# Side-chain requirements for a minibinder against a DUF4258 protein

The site on this bacterial DUF4258 domain-containing protein poses a problem of mixed chemistry. Acidic and basic side chains lie among tyrosines, a histidine and a tryptophan, spread across helices, strands and loops. A binder has to cover the rings while finding partners for the polar groups it buries.

Target sequence: MNDIVAIVKKIKNRQYEFSKHAVDQTISRDISVSEVEQAISDNAVIIEDYPNDKYGPSCLILGYTQNGRPLHIQCSYPSRWLIKIITLYQPNPELWLENRVRKSK

Starting design, an 88-residue minibinder: MKEVEEILDPDDARIVVSIFKAYEEEYGKFDSYSSGVFDPDQIDIEEFKAIAEEREGKEMANRVIIVLSFLSDHLTGEEINEFLERFE

Predicted structure:
């Protein structure tokens, strides 16, 4: 069972790592590690949950930086010793309703 | 490459390649090939995931991103090109 509280706790304790792809996304999209830590906070929500994927469970988190910047962060479940940040981006409002629900095409 | 082939289901690999080709068709080829080599980090990952979701559904789209991240963690750009050709 995924648990946003457990995820936030591990992020606060620096019990996470970035995939190489996610590191590159922080650079190309100008997203700092500090902004990731701000976004995955007590107000973060899991907006998509994938507990049964054959390559490991993961989820998509919506959070907001201190300056109000929305971030989507895809990460592994907190059952891993280190949470893996798989990818991240600022959601495009043309693709997402209120940063939460993908719009139909 | 052998390590990737032991972990990654070939059917999933073929789906990832098909999504990449659909992405290139819609957005044109970028200079995503540093020195002629595939670089997944130059892809607009949000649009890539959107294409994957439209074609294969939410669960597969999520998986495709996991696979892409896995490839980036384990393969050089040249090896990713080989992967793309093998599962084309």
């Amino acid at each position: 069972m995924n648990d946003i509280v457990a995820i936030v706790k591990k992020i606060k304790n620096r019990q996470y790592e970035f995939s190489k792809h996610a590191v590159d996304q922080t650079i190309s999209r100008d997203i700092s590690v500090s902004e990731v830590e701000q976004a995955i906070s007590d107000n973060a929500v899991i907006i998509e949950d994938y507990p049964n994927d054959k390559y490991g469970p993961s989820c998509l988190i919506l959070g907001y930086t201190q300056n109000g910047r929305p971030l989507h962060i895809q990460c592994s479940y907190p059952s891993r010793w280190l949470i893996k940040i798989i990818t991240l981006y600022q959601p495009n409002p043309e693709l997402w309703l209120e940063n939460r629900v993908r719009k139909s095409k | 490459m052998k390590e990737v082939e032991e972990i990654l289901d070939p059917d999933d690999a073929r789906i990832v390649v098909s999504i990449f080709k659909a992405y290139e068709e819609e957005y044109g080829k970028f200079d995503s090939y540093s020195s002629g080599v595939f670089d997944p980090d130059q892809i607009d990952i949000e649009e890539f995931k959107a294409i994957a979701e439209e074609r294969e559904g939410k669960e597969m789209a999520n998986r495709v991103i996991i696979v892409l991240s896995f490839l980036s963690d384990h393969l050089t750009g040249e090896e990713i090109n080989e992967f793309l050709e093998r599962f084309e």

All structures and changes in binding described here come from computation, not experiment. Each trial mutates the current lead and is compared with it. Mutated residues always belong to the binder, and their contact partners to the target.

## Trial 1: E46->L

Binder E46, in helix 4, rests against target Y89, P91, N92 and L95 and hydrogen-bonds to W96 and the N92 backbone. Replacing it with leucine is computed to be unfavorable. L46 touches only Y89. Although the patch is largely nonpolar, it probably needs a side chain that can also accept hydrogen bonds.

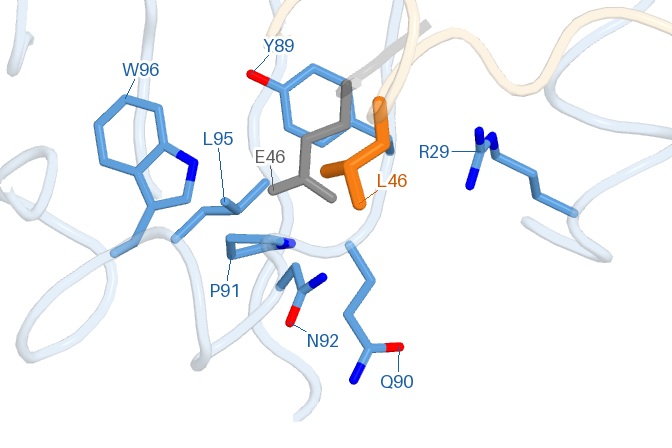
E46->L near target Y89, P91, N92, L95 and W96, with the old side chain in gray, the new one in orange and target residues in blue. Dashes in these pictures mark polar contacts in a single prediction; the description keeps to bonds found in a majority of the models.

## Trial 2: D73->N

In helix 5, binder D73 contacts target S19, hydrogen-bonds to the K20 backbone and forms a salt bridge with K84. The change to asparagine is computed to be strongly unfavorable, and the binder can no longer be placed reliably. The two side chains are nearly the same shape, so the negative charge is probably what matters.

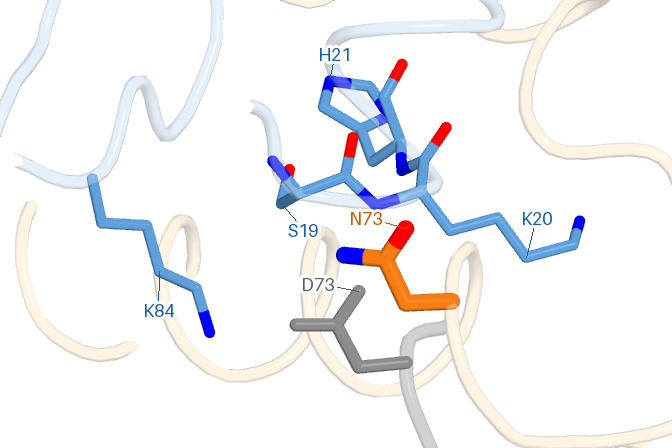
D73->N, overlaid on the earlier design's pose, with target S19, K20, H21 and K84.

## Trial 3: E47->R

Binder E47, in helix 4, only grazes target L95. Arginine here is computed to be favorable, and the variant becomes the current lead. R47 is just as peripheral. Elsewhere, binder P40 gains contact with target D24 and S28, and binder D41 no longer sits near the similarly charged D24. The benefit may come from this loop adjustment, since the arginine's own contacts do not explain it.

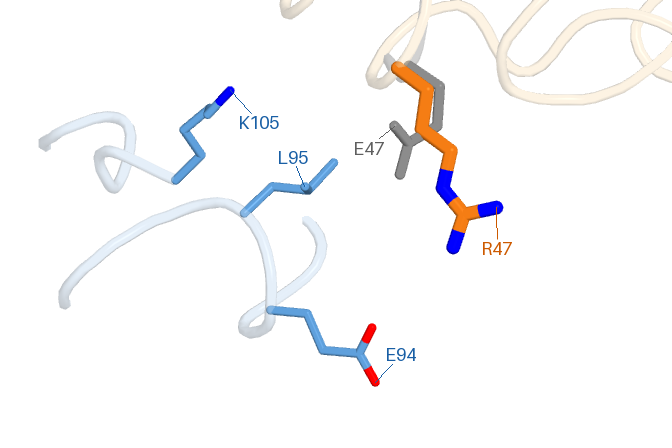
E47->R with target E94, L95 and K105.

## Trial 4: I45->Y and E46->Q

Binder I45 lies against target H21 and Y89, next to E46 and its hydrogen bonds to N92 and W96. Together, the mutations are computed to be very unfavorable. Y45 hydrogen-bonds to H21 and touches T87 but leaves Y89. Q46 bonds to the Q90 and N92 backbone but loses L95 and W96. The new bonds apparently fail to compensate, though neither mutation can be blamed individually.

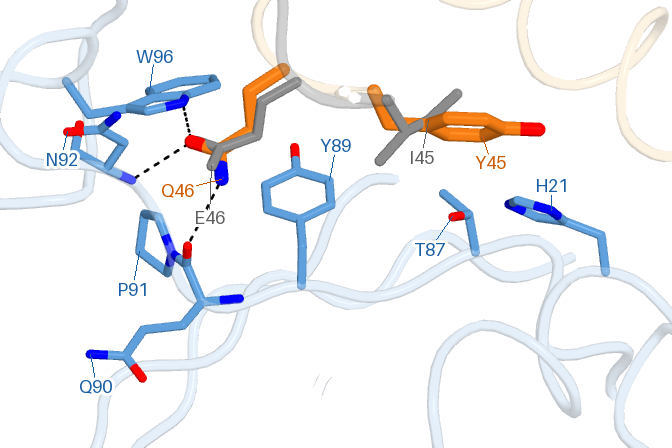
I45->Y and E46->Q with target H21, T87, Y89, N92 and W96.

## Trial 5: E59->W

Binder E59, in helix 5, leans on target Y50 and lies near another acid, target D53. Tryptophan is computed to be highly unfavorable and leaves the binding mode uncertain. It removes a possible charge repulsion, but the indole may be too bulky for the space beside Y50.

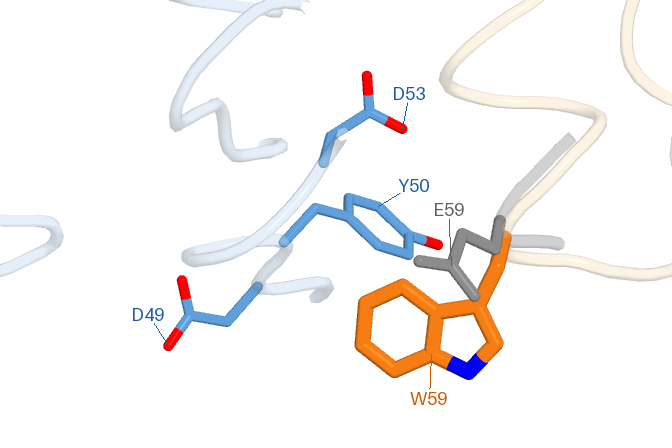
E59->W, superimposed on the earlier design's pose, with target D49, Y50 and D53.

## Trial 6: K49->F

In the current lead, binder K49 of helix 4 hydrogen-bonds to target Q74. Phenylalanine is computed to be roughly neutral and is not retained. F49 lies against target R102, while binder D41 gains a hydrogen bond to H21 and binder P40 loses its contacts with D24 and S28. These gains and losses may simply cancel.

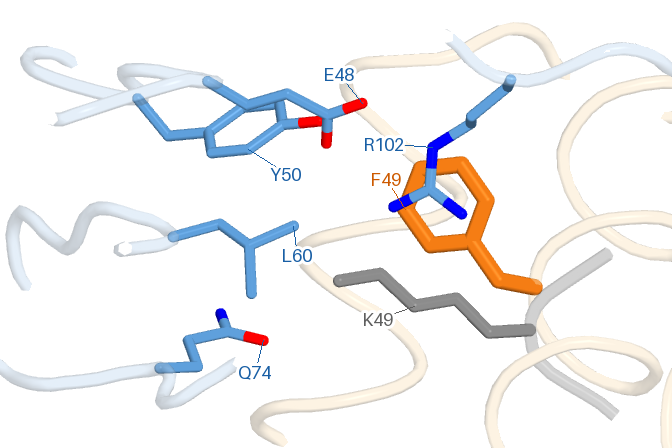
K49->F with target E48, Y50, Q74 and R102.

## Trial 7: E46->P

Proline replaces binder E46, the link to target Y89, P91, N92, L95 and W96. The effect is computed to be large and unfavorable. Like leucine, P46 retains only Y89. Proline may also distort helix 4, which could explain why it fares worse than leucine did.

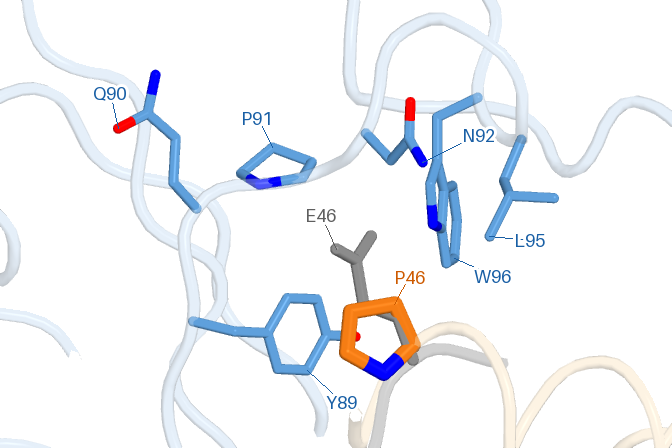
E46->P with target Y89, P91, N92, L95 and W96.

## Trial 8: E53->W

Binder E53, in helix 4, forms a salt bridge with target R102 and sits near the acidic target E48. Tryptophan is computed to be strongly unfavorable, with no dependable model of the complex. Either the lost charge pairing or the added bulk could be responsible.

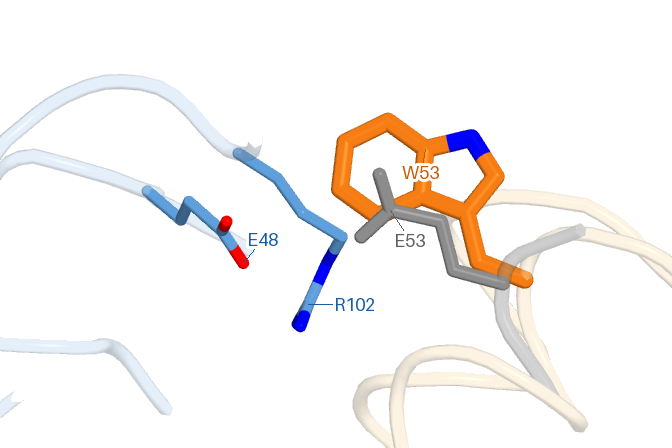
E53->W, placed on the earlier design's pose, with target E48 and R102.

## Trial 9: D12->G and E53->R

Binder D12, in helix 2, pairs with target K54 and hydrogen-bonds to Y55, while binder E53 pairs with R102. This double mutation is computed to be very unfavorable, and the binder's position becomes unclear. Glycine removes the side chain that holds K54 and Y55, and arginine would put a positive charge near R102. Either could account for the result.

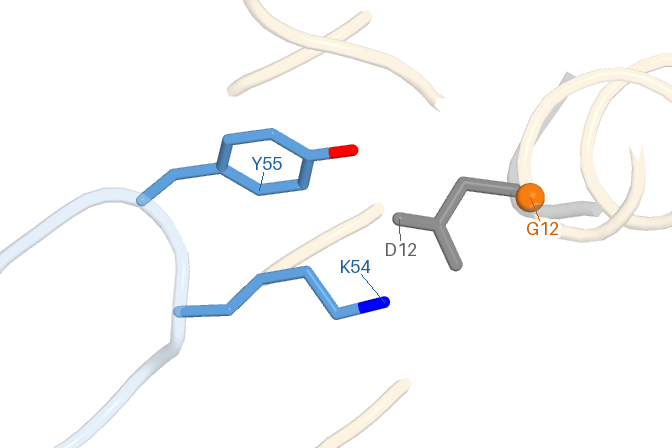
D12->G, overlaid on the earlier design's pose, with target K54 and Y55.

## Trial 10: N62->K

From helix 5, binder N62 touches target Y50 and hydrogen-bonds to S58 and Q74. Lysine proves highly unfavorable in the computation, yielding no trustworthy placement. A short amide can both donate and accept hydrogen bonds, whereas lysine only donates and is probably too long for this spot.

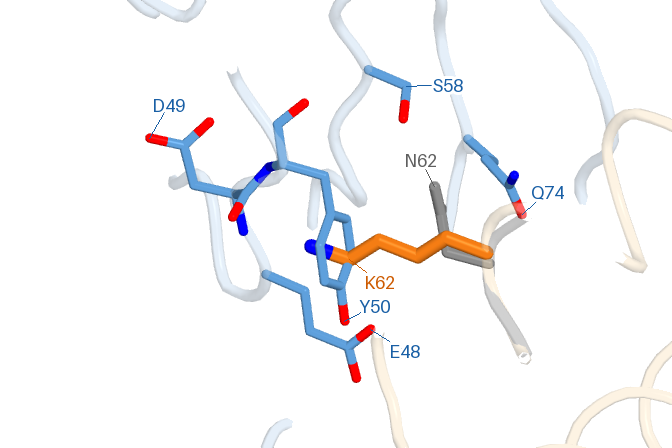
N62->K, superimposed on the earlier design's pose, with target Y50, S58 and Q74.

## Trial 11: E53->P

Binder E53, the partner of target R102, now becomes proline. This is computed to be strongly unfavorable, and the bound arrangement is unresolved. Proline removes the charge and may disrupt helix 4. With tryptophan also poorly tolerated, the position may be sensitive to shape as well as charge.

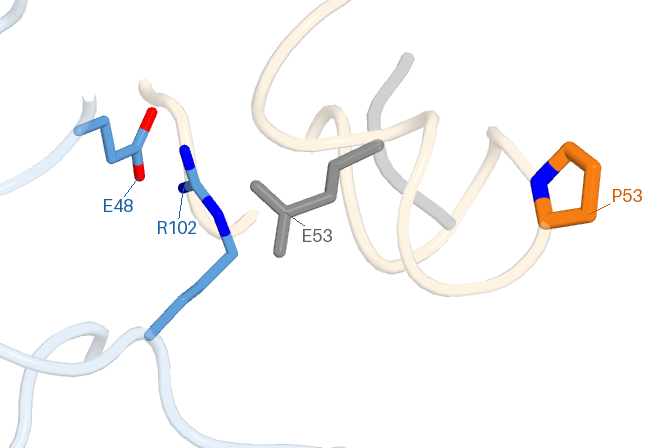
E53->P, placed on the earlier design's pose, with target E48 and R102.

## Trial 12: R63->K

Binder R63, in helix 5, lies along target D53, K54 and Y55 and forms a salt bridge with D53. Lysine is computed to be very unfavorable and gives no reliable complex. Positive charge alone therefore seems insufficient. The target loop probably needs the reach and flat surface of the guanidinium group.

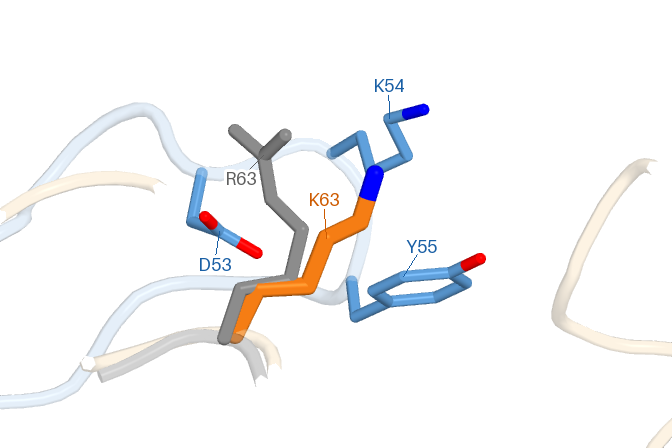
R63->K, overlaid on the earlier design's pose, with target D53, K54 and Y55.

## Trial 13: E46->W and R47->M

Binder E46 hydrogen-bonds to target N92 and W96, and its neighbor R47 skims L95. Changing both is computed to be strongly unfavorable. W46 covers Y89, Q90, N92 and L95 and bonds to the Q90 backbone, but both original hydrogen bonds are gone. M47 has no persistent partner. Losing the glutamate is a plausible cause, although the trial also removes the helpful R47.

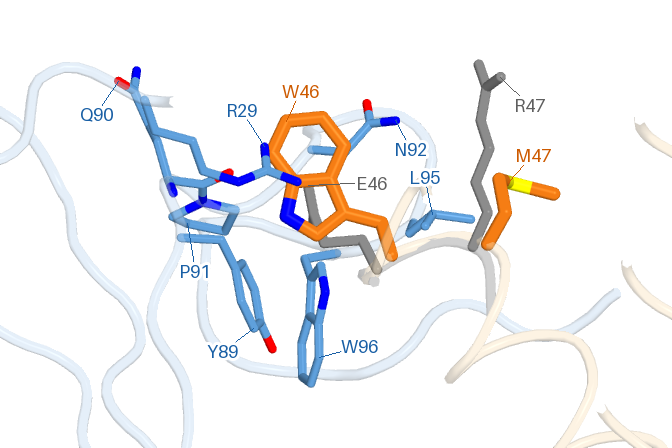
E46->W and R47->M with target Y89, Q90, N92, L95 and W96.

## Trial 14: I45->E

Binder I45 makes nonpolar contact with the rings of target H21 and Y89. A glutamate here is computed to be unfavorable. E45 hydrogen-bonds to H21 and T87 but gives up Y89, as Y45 did, and binder P40 loses D24 and S28. The new bonds may not repay the cost of removing water from a carboxylate and losing the Y89 contact.

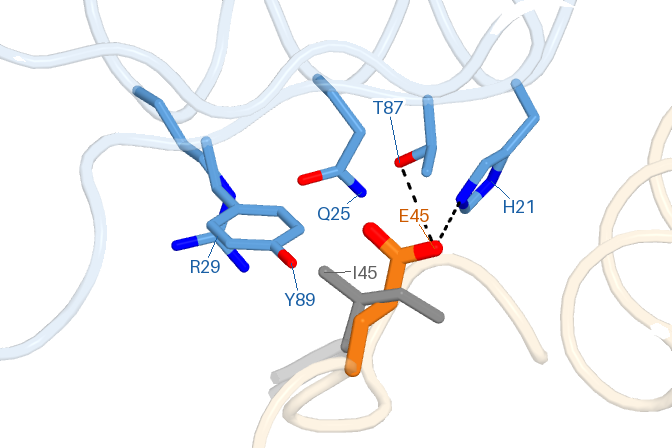
I45->E with target H21, T87 and Y89.

## Trial 15: E46->F and A50->Y

Binder E46 holds the target segment from Y89 to W96, and binder A50 touches R102. The aromatic pair is computed to be highly unfavorable, with no well-defined docking. Phenylalanine cannot make the glutamate's hydrogen bonds, and tyrosine may crowd R102, but their effects cannot be separated.

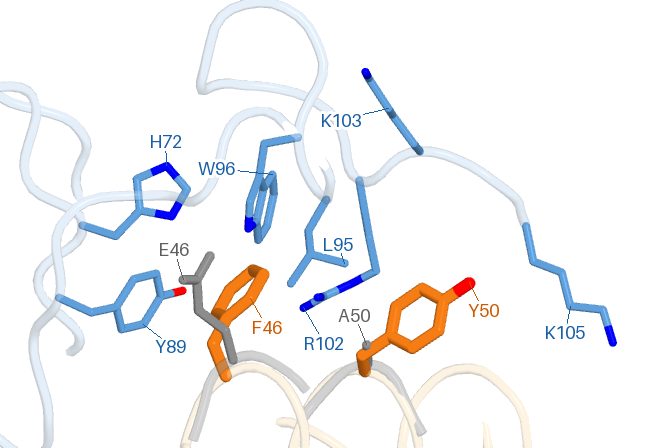
E46->F and A50->Y, superimposed on the earlier design's pose, with target Y89, L95, W96 and R102.

## Trial 16: S35->A

Binder S35, in helix 3, has no lasting contact with the target. The change to alanine is computed to be favorable and joins E47->R in the current lead. A35 also stays clear of the target, but the backbone of binder V37 gains a hydrogen bond to H21, while binder P40 loses D24. Alanine favors helices more than serine does, so it may act by steadying helix 3.

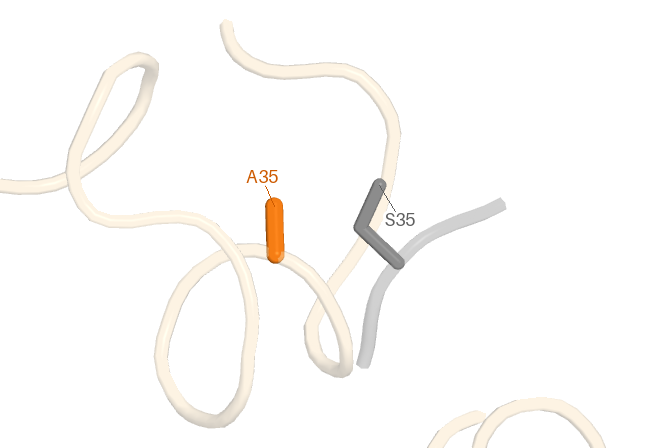
S35->A, with the old binder overlaid on the new pose and no target residue near enough to draw.

## Trial 17: I19->L and K49->F

Binder I19, in helix 2, makes no consistent target contact, and binder K49 hydrogen-bonds to target Q74. The combination is computed to be favorable, and both mutations enter the current lead.

L19 remains off the interface, and F49 lies against R102, where its ring may make a cation–π interaction. Binder P40 gains D24 and Q25, and binder D41 hydrogen-bonds to S28. Binder A50 and E53 both lose R102, so the E53 salt bridge appears dispensable in this setting and may not explain the earlier results at that position. K49->F was neutral in an earlier lead and I19->L is never tried alone, so neither can be given the credit.

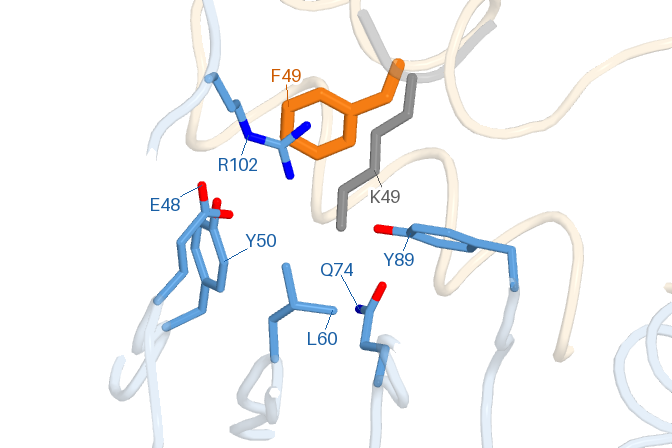
K49->F with target E48, Y50, Q74 and R102.

## Trial 18: D12->E

Binder D12 forms a salt bridge with target K54, and both touches and hydrogen-bonds to Y55. Lengthening it to glutamate is computed to be strongly unfavorable. E12 keeps the salt bridge but loses Y55. Binder L8 and D9 also lose their Y55 contacts, with binder I7 taking their place. The shorter aspartate probably keeps this part of the binder aligned with the tyrosine.

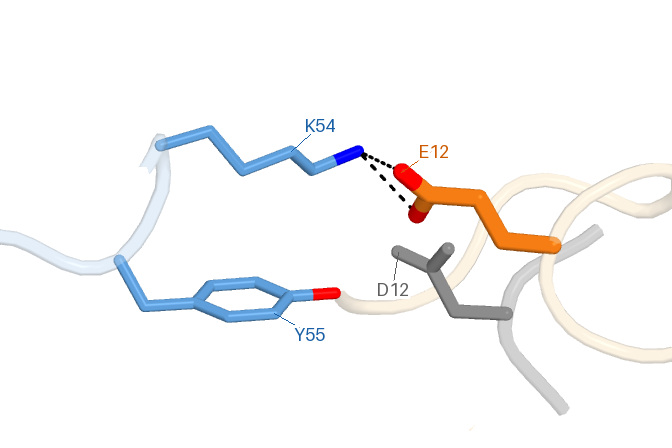
D12->E with target K54 and Y55.

## Trial 19: S69->A

Binder S69, in helix 5, touches target I86 and hydrogen-bonds to its backbone and to S19. Alanine is computed to make little difference, so the serine stays. A69 keeps the I86 contact without the hydrogen bonds. Those bonds may be worth little more than the ones the hydroxyl would make with water.

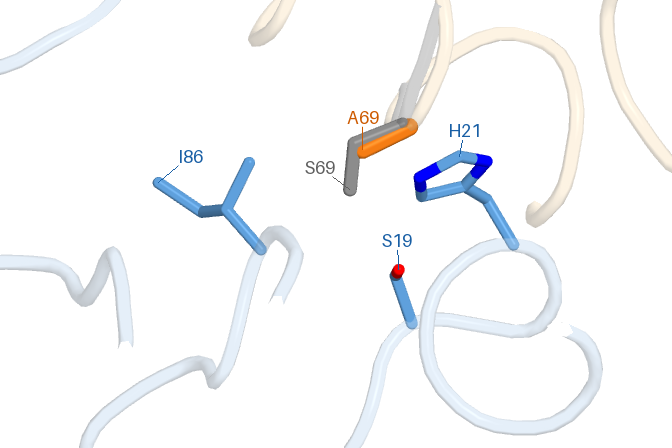
S69->A with target S19, H21 and I86.

## The resulting design

The best design comes from trial 17 and carries I19->L, S35->A, E47->R and K49->F. It is computed to be far more favorable than the start, and its interface is modelled with confidence.

Final sequence: MKEVEEILDPDDARIVVSLFKAYEEEYGKFDSYSAGVFDPDQIDIERFFAIAEEREGKEMANRVIIVLSFLSDHLTGEEINEFLERFE

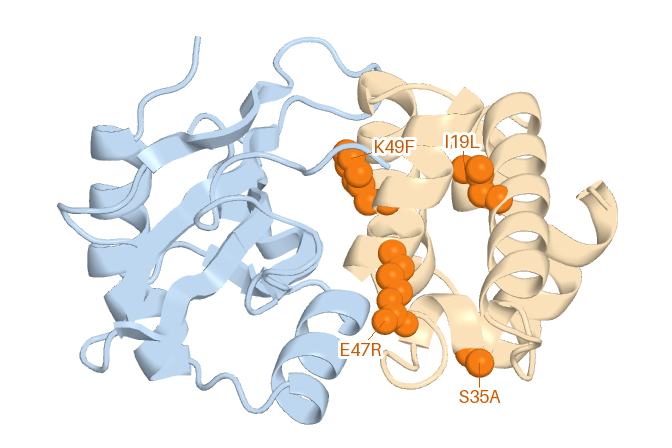
The final complex, with the target in pale blue, the binder in pale orange and the side chains that differ from the start as orange spheres.

## What this target asks of a binder

The predictions favor closely fitted polar side chains at the main contacts. Binder position 73 needs a negative charge for target K84, beside the K20 backbone. Position 46 needs a glutamate to accept hydrogen bonds from W96 and the N92 backbone, and position 62 a short amide for S58 and Q74. The target loop from D53 to Y55 is best held by arginine at binder position 63 and aspartate at 12.

Nonpolar contact is favored at binder position 45, where isoleucine spans target H21 and Y89. Position 49 accepts a phenylalanine against R102, and position 69 takes serine or alanine. Glutamate remains the preferred choice among those tried at binder positions 53 and 59, though the reasons are less certain.

The predictions argue against tryptophan at 53 or 59, proline at 46 or 53, and nonpolar replacements for E46. Even the conservative changes D12->E, R63->K and D73->N carry large computed penalties. The predicted gains instead involve positions at the edge of the interface or outside it, and they coincide with better contact between binder residues 37 to 41 and the target helix running from H21 to R29.